# A minibinder for a lysine-rich face of a UPF0235 protein

This site asks a binder to fit against small residues and exposed backbone while accommodating long, positively charged side chains all around them. It lies on the UPF0235 protein DFP90_10810, from Alphaproteobacteria, and the binder is a helical protein of 92 residues. All structures and binding effects described here are computed, and none is measured.

Target sequence: MPVKPVCDGIHLFLRVTPKASANRLRSVELDGAGQARLKIQVTAPPEGGKANAAVIKLLSKALGIGKTSLRVVSGQTDRHKMLHIAGEPAEREKLIRDLLRENHV

Starting binder: SEEEKRKIMREMRRILRRVWRVLKKYSKKIPENPAVYLQFETWLLAFEIDVARVGERAGKYSVKELRKKLKTVKKDASKIEKKLLEAIRKNQ

This is the structural model for those sequences.
């Protein structure tokens, strides 16, 4: 699971590919440090925070939660990003688990 | 009607421009915490993507559906403005 519970939500670990042909959830893969990451591609370009905004929009829609419940907490300009998802940690983790199952990830 | 749909879309864009102006006006009050500015900027960009998508597809929506989306835009904008004001208070 690319998720870690924290006191006011979860951290979600991503690898983001900008300038792709479609907005899509791809897979869960381990990075070089053994951290599981959800691979996401977005059509938005990387500059000007556009890719980050597209990721928040995609995940907000996919999880059925408000955009302001998601924020980028590290990797603002890096393909490896960490998001904070506000809410009850077990509930948010279940949302991610269900999302991964629905998308065969 | 098509005129009513155009009015709804203009209102959505007006709301987004208003929140951008608020963020810009208060950017000097939160420069000691640039991560807060980037957080709000990212949220606003995500809302701009939503509104642009609604505009692309406006012909496919009924007026009732567009009014529902406008209600969501108003709620989201209000939430961002509220969070921005709180962030400003915490940094004063």

The binder's helix 2 lies against a target helix bearing Asn52, Ala53, Ala54, Ile56 and Lys57, and also reaches the target's Lys67, Thr68, Leu70 and Arg71. The binder's helix 3 passes Thr68. Each variant is made from the baseline, the best design so far, and compared with it.

## Around the target's Lys57, Lys67 and Thr68

With valine in place of the binder's Asp50, predicted affinity decreases sharply. Aspartate forms salt bridges with the target's Lys57 and Lys67, which valine cannot do, and the model no longer places the binder reliably. The lysines probably need a counter-charge here.

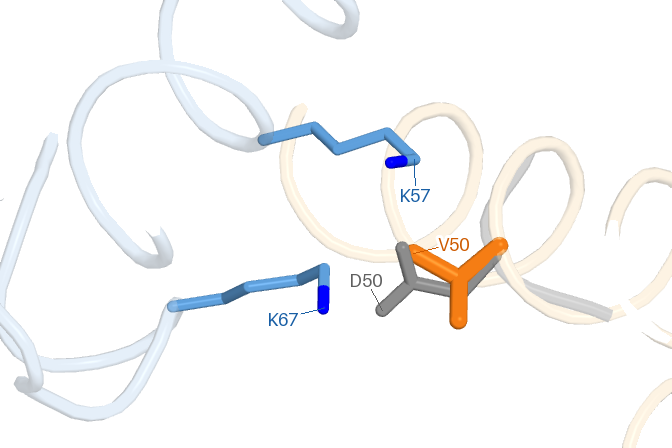
Valine (orange) in place of Asp50 (gray), overlaid on the baseline pose, with the target's Lys57 and Lys67 in blue. The close-ups each come from a single predicted structure, whose polar contacts are dashed; a bond that most other predictions lack is treated as absent in the text.

Serine in place of Asp50, together with glutamine in place of Lys79, has a strongly negative predicted effect. No dependable binding geometry emerges. The binder's Lys79 only grazes the target's Thr68, so I suspect the lost salt bridges, though the substitutions are not separated.

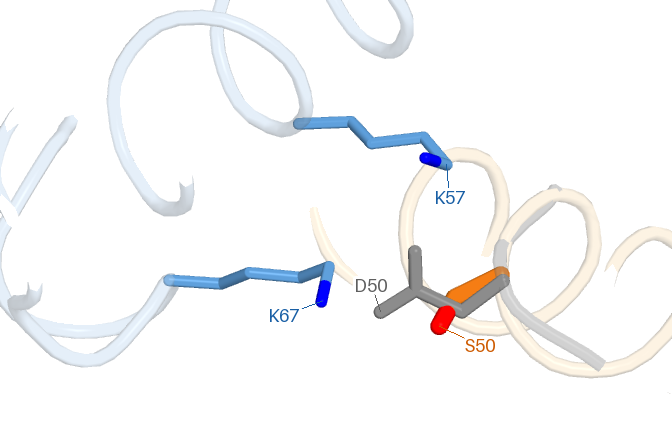
Serine in place of Asp50, overlaid on the baseline pose, with target Lys57 and Lys67.

Phenylalanine in place of the binder's Leu45 makes the modelled interaction weaker. Leucine brushes the target's Gly48, Gly49 and Ala53, whereas the variant's placement is uncertain. A rigid ring may be hard to fit so near the target's backbone.

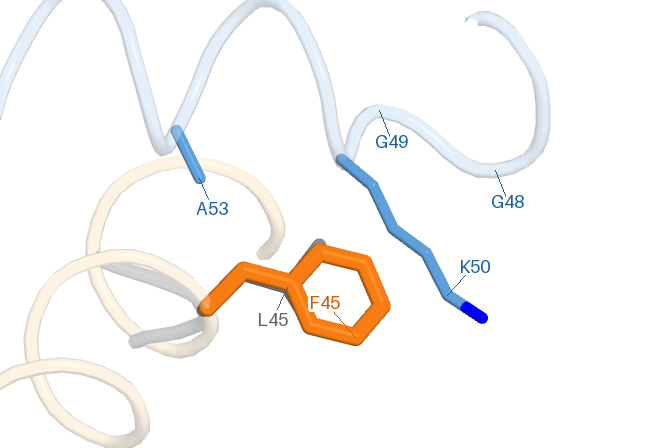
Phenylalanine in place of Leu45, with target Gly48, Gly49, Lys50 and Ala53.

Glutamate in place of Lys83, on the binder's helix 3, leaves predicted affinity about the same. Lysine rests against the target's Thr68, while glutamate finds no steady partner. The binder's Trp43 gains contact with Arg71, and its Ile49 loses Ala54. The lysine's contact seems dispensable, but the baseline stays.

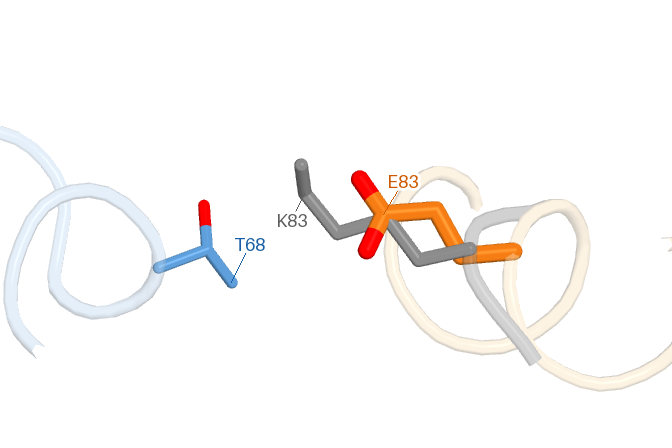
Glutamate in place of Lys83, beside target Thr68.

A variant with histidine in place of Trp43 and leucine in place of Lys79 is much less likely to bind, by the model. The binder's tryptophan lies against the target's Ile56 and Thr68 and hydrogen-bonds to the backbone of Lys67 and Leu70. The variant has no settled pose, plausibly because histidine cannot cover that surface and reach that backbone together, although the leucine may contribute.

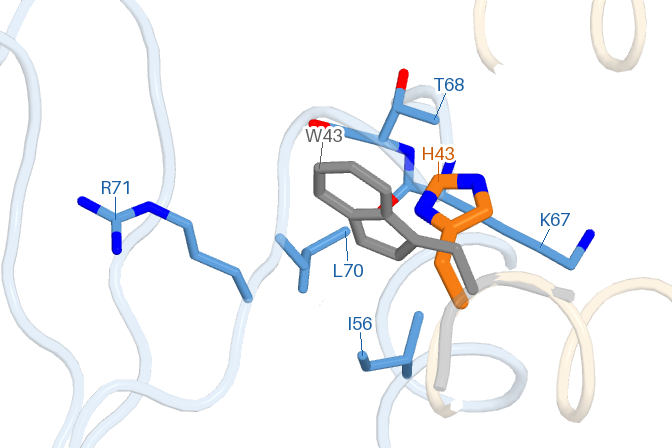
Histidine in place of Trp43, overlaid on the baseline pose, with target Ile56, Lys67, Thr68, Leu70 and Arg71.

## Where helix 2 meets the target's Ala53

For leucine in place of Ala46 with tyrosine in place of Phe47, the predicted effect is strongly negative. The binder's alanine nestles against the target's Ala53 and Lys67, and its phenylalanine leans on Lys67. Both side chains grow, and either could explain why the model cannot position this variant.

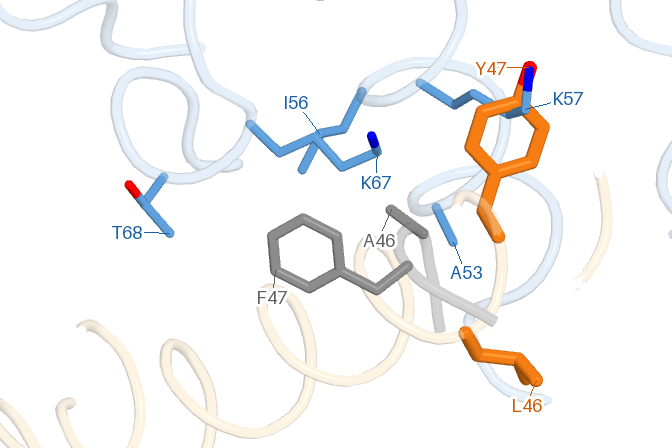
Leucine in place of Ala46 and tyrosine in place of Phe47, overlaid on the baseline pose, with target Ala53, Ile56, Lys57 and Lys67.

Glutamate in place of Ala46, on its own, makes the modelled interaction far weaker. An acid might seem suited to neighbouring Lys67, but the alanine's close fit gives way to an unresolved pose. There is probably too little room against the target's Ala53.

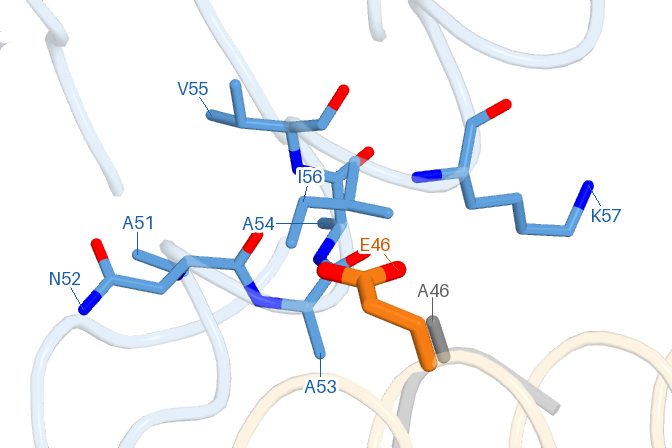
Glutamate in place of Ala46, overlaid on the baseline pose, with the target helix from Ala51 to Lys57.

With methionine in place of the binder's Ile49, predicted affinity increases greatly. Methionine keeps isoleucine's contacts with the target's Ala53, Ala54 and Lys57 and adds Lys50. Its longer, unbranched side chain can presumably follow the alanines and the hydrocarbon stems of the lysines more closely. The binder's Leu38 also meets the target's Gln76, while Asp50 stops packing against Lys57 but keeps its salt bridges. This variant becomes the baseline.

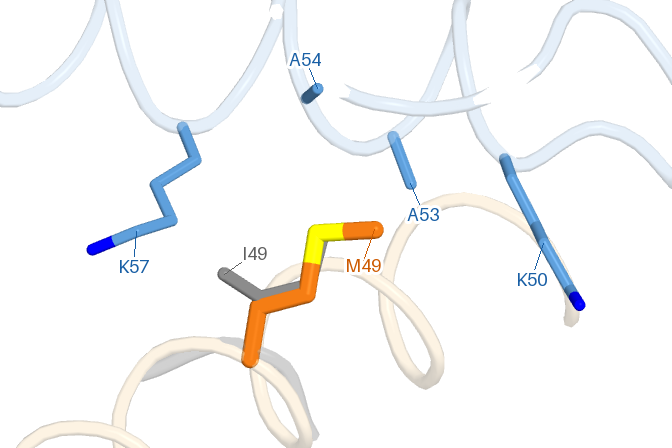
Methionine in place of Ile49, with target Lys50, Ala53, Ala54 and Lys57.

Glutamate in place of Phe47 makes the binder far less likely to bind, by the model. The ring now only skims the target's Lys67, yet without it the docking becomes unreliable. So light a contact does not explain the loss; perhaps nonpolar bulk here supports the binder's own structure.

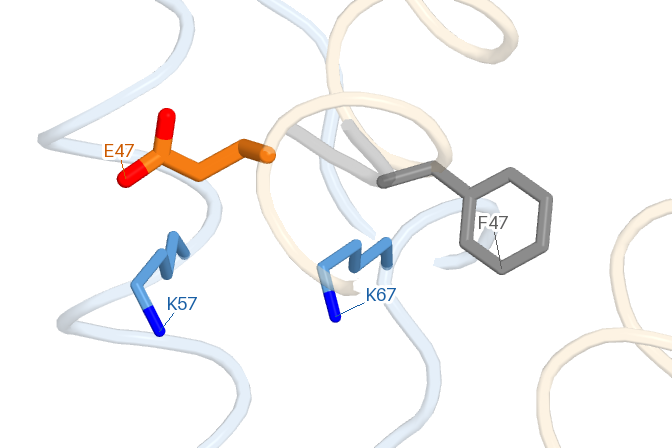
Glutamate in place of Phe47, overlaid on the baseline pose, with target Lys57 and Lys67.

Predicted affinity decreases steeply with tryptophan in place of Ala46. Where a methyl group fits against the target's Ala53 and Lys67, the indole yields no credible complex. Since both an acid and an aromatic fare badly, size is the likely problem.

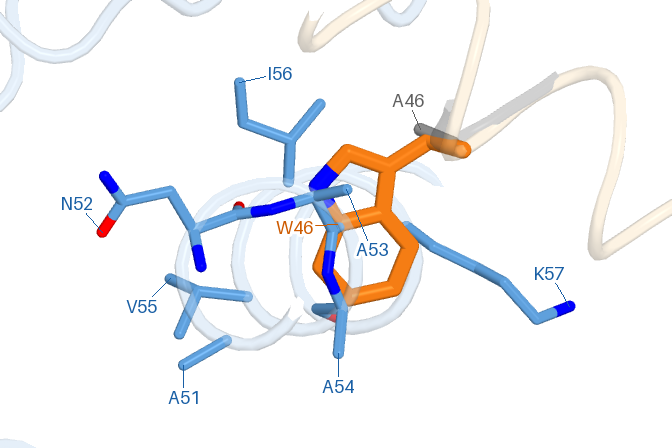
Tryptophan in place of Ala46, overlaid on the baseline pose, with the target helix from Ala51 to Lys57.

## Helices 2 and 3 across the site

Proline in place of Asp76 and methionine in place of Ile80 together have a large negative predicted effect. These helix 3 residues lightly touch the target's Lys67 and Thr68, respectively, and the variant cannot be placed with confidence. Proline may disrupt the helix, but its effect is not isolated.

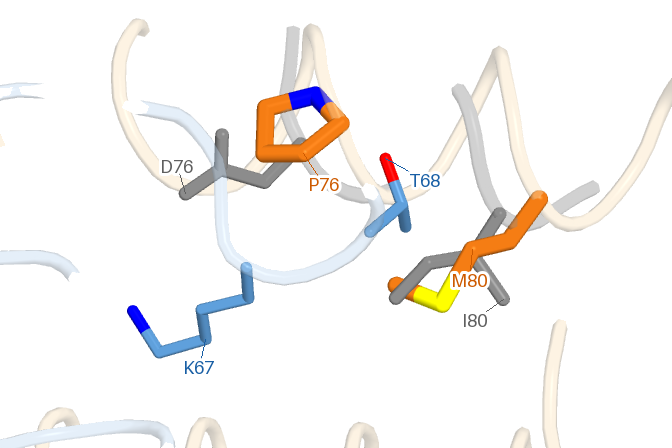
Proline in place of Asp76 and methionine in place of Ile80, overlaid on the baseline pose, with target Lys67 and Thr68.

The modelled interaction gets much weaker with glutamate in place of Asp50 and asparagine in place of Lys83. The baseline's salt bridges to the target's Lys57 and Lys67, and its lysine's contact with Thr68, give way to an uncertain pose. Position 83 tolerates glutamate in the earlier variant, so I suspect position 50, where an extra methylene could misplace the charge.

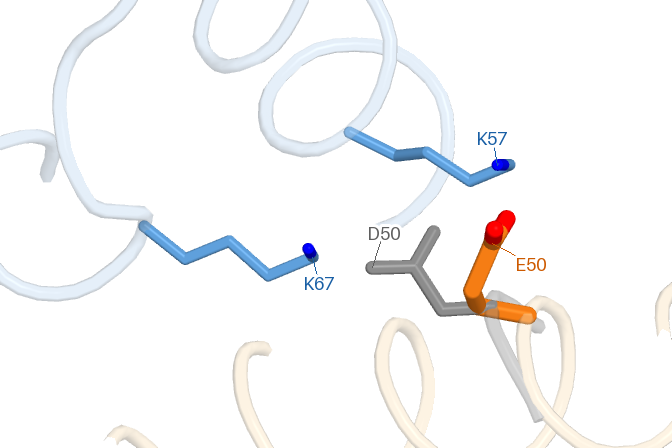
Glutamate in place of Asp50, overlaid on the baseline pose, with target Lys57 and Lys67.

Combining leucine in place of Thr42 with tyrosine in place of Phe47 decreases predicted affinity markedly. The binder's threonine sits against the target's Asn52 and Ala53, and its phenylalanine grazes Lys67. The variant finds no clear docking position. Tyrosine has appeared only in pairs, so its share remains unknown.

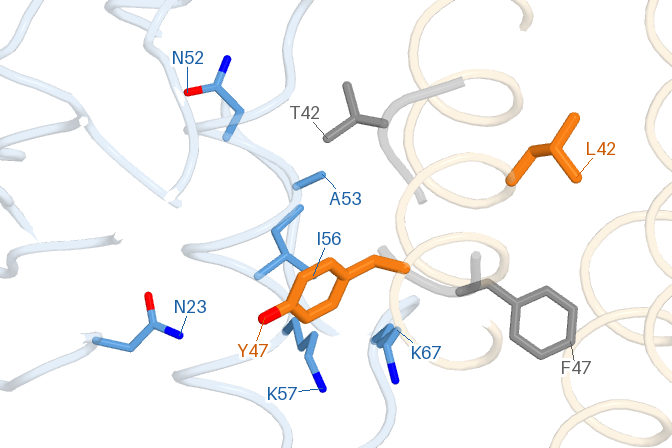
Leucine in place of Thr42 and tyrosine in place of Phe47, overlaid on the baseline pose, with target Asn52, Ala53, Lys57 and Lys67.

With glycine in place of Ala46 and aspartate in place of Met49, the binder is much less likely to bind, by the model. Glycine keeps only faint contact with the target's Ala53 and Lys67. Aspartate gains a salt bridge to Lys57 but gives up methionine's packing from Lys50 to Lys57, and the binder's Leu38 loses Gln76. The added charge pair apparently cannot repay the lost nonpolar contact.

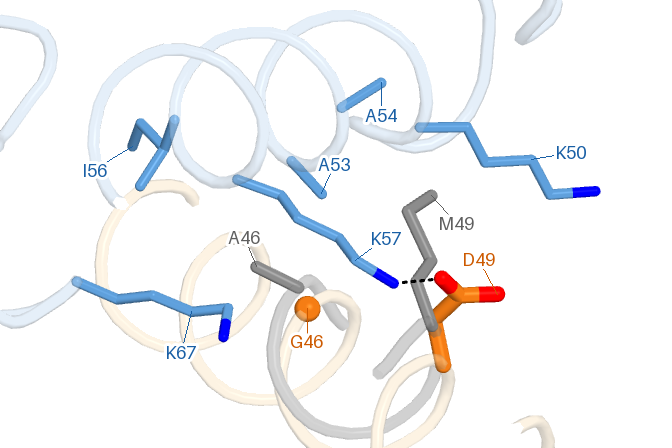
Glycine in place of Ala46 and aspartate in place of Met49, with target Lys50, Ala53, Ala54, Lys57 and Lys67.

Glutamine in place of Asp50 has a strongly negative predicted effect. The neutral amide cannot form salt bridges with the target's Lys57 and Lys67, and the pose is again undefined. Taken together, the variants here suggest that both aspartate's charge and its short reach matter.

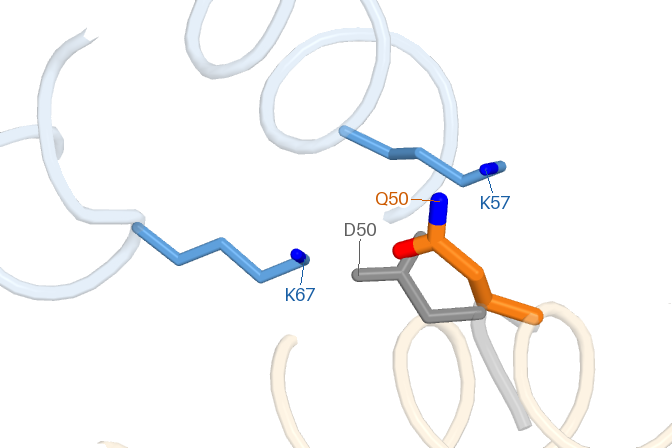
Glutamine in place of Asp50, overlaid on the baseline pose, with target Lys57 and Lys67.

## The rim of the interface

Predicted affinity increases with valine in place of Leu38 and serine in place of Lys79. Valine touches the target's Gln76 more lightly than leucine does. Serine hydrogen-bonds to Thr68, which lysine only grazes, and the binder's Asp76 gains a salt bridge to Lys67. Removing a positive charge near that target lysine may help, though neither substitution is tested alone. Both enter the baseline.

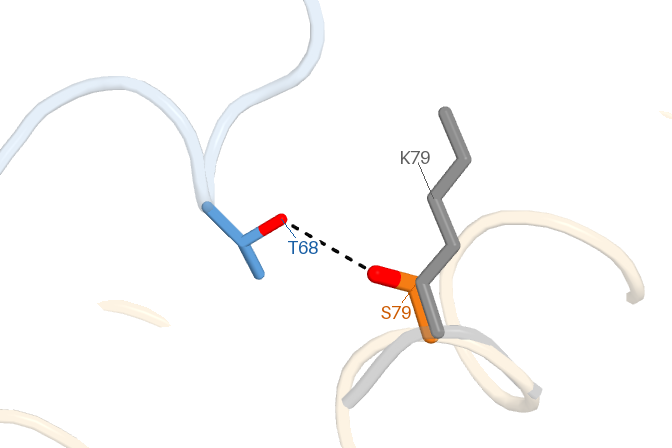
Serine in place of Lys79, beside target Thr68.

Leucine in place of Phe47 makes the modelled interaction stronger, and it too is kept. Both side chains merely brush the target's Lys67, so the contacts do not explain the gain. Given the glutamate result, a moderately sized nonpolar residue may suit this position.

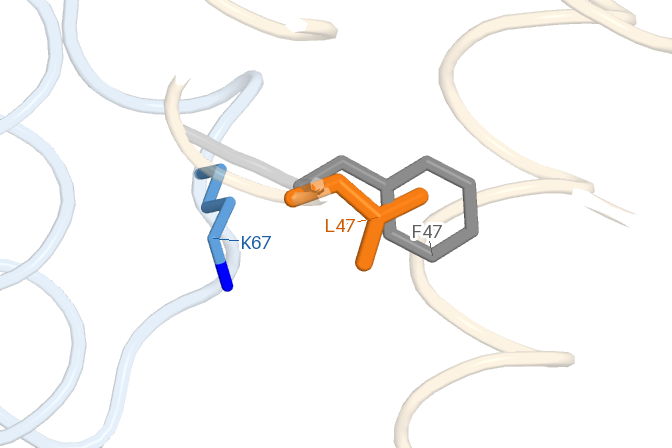
Leucine in place of Phe47, beside target Lys67.

With isoleucine in place of Thr42, the predicted effect is essentially neutral. Both β-branched side chains rest against the target's Asn52 and Ala53, suggesting that the hydroxyl is not essential. The binder's Ser79 loses its hydrogen bond to Thr68, and the baseline is unchanged.

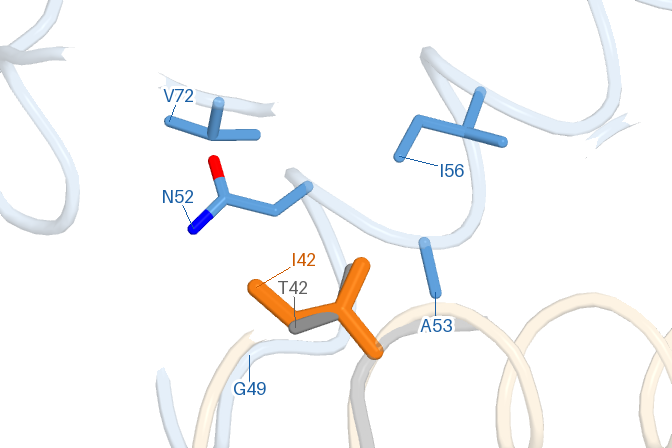
Isoleucine in place of Thr42, with target Gly49, Asn52, Ala53, Ile56 and Val72.

## The interface as a whole

The best design carries Val38, Leu47, Met49 and Ser79. Its predicted affinity is far higher than the starting binder's, and its interface is modelled with confidence.

Final binder: SEEEKRKIMREMRRILRRVWRVLKKYSKKIPENPAVYVQFETWLLALEMDVARVGERAGKYSVKELRKKLKTVKKDASSIEKKLLEAIRKNQ

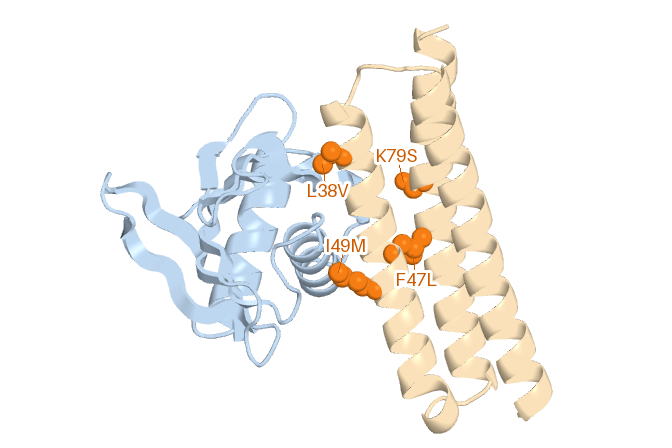
The final complex, with the target pale blue, the binder pale orange and the substituted side chains as orange spheres.

The predictions favor a close-fitting helix 2, with alanine at position 46 against the target's Ala53, methionine at 49 along Lys50, Ala53, Ala54 and Lys57, and aspartate at 50 between Lys57 and Lys67. They support keeping Trp43 against Ile56 and the backbone of Lys67 and Leu70, although it is only replaced as part of a pair. Position 42 accepts threonine or isoleucine, and 47 prefers leucine. The binder's Gln39, never varied, meets the target's Arg71.

On helix 3, the favored design pairs Asp76 with the target's Lys67 and sets Ser79, Ile80 and the more tolerant Lys83 against Thr68. The predictions argue against enlarging Ala46, replacing Asp50, putting phenylalanine at 45, and probably proline within helix 3. Despite the target's many lysines, they also disfavor acids at 46, 47 and probably 49, where nonpolar side chains fare better.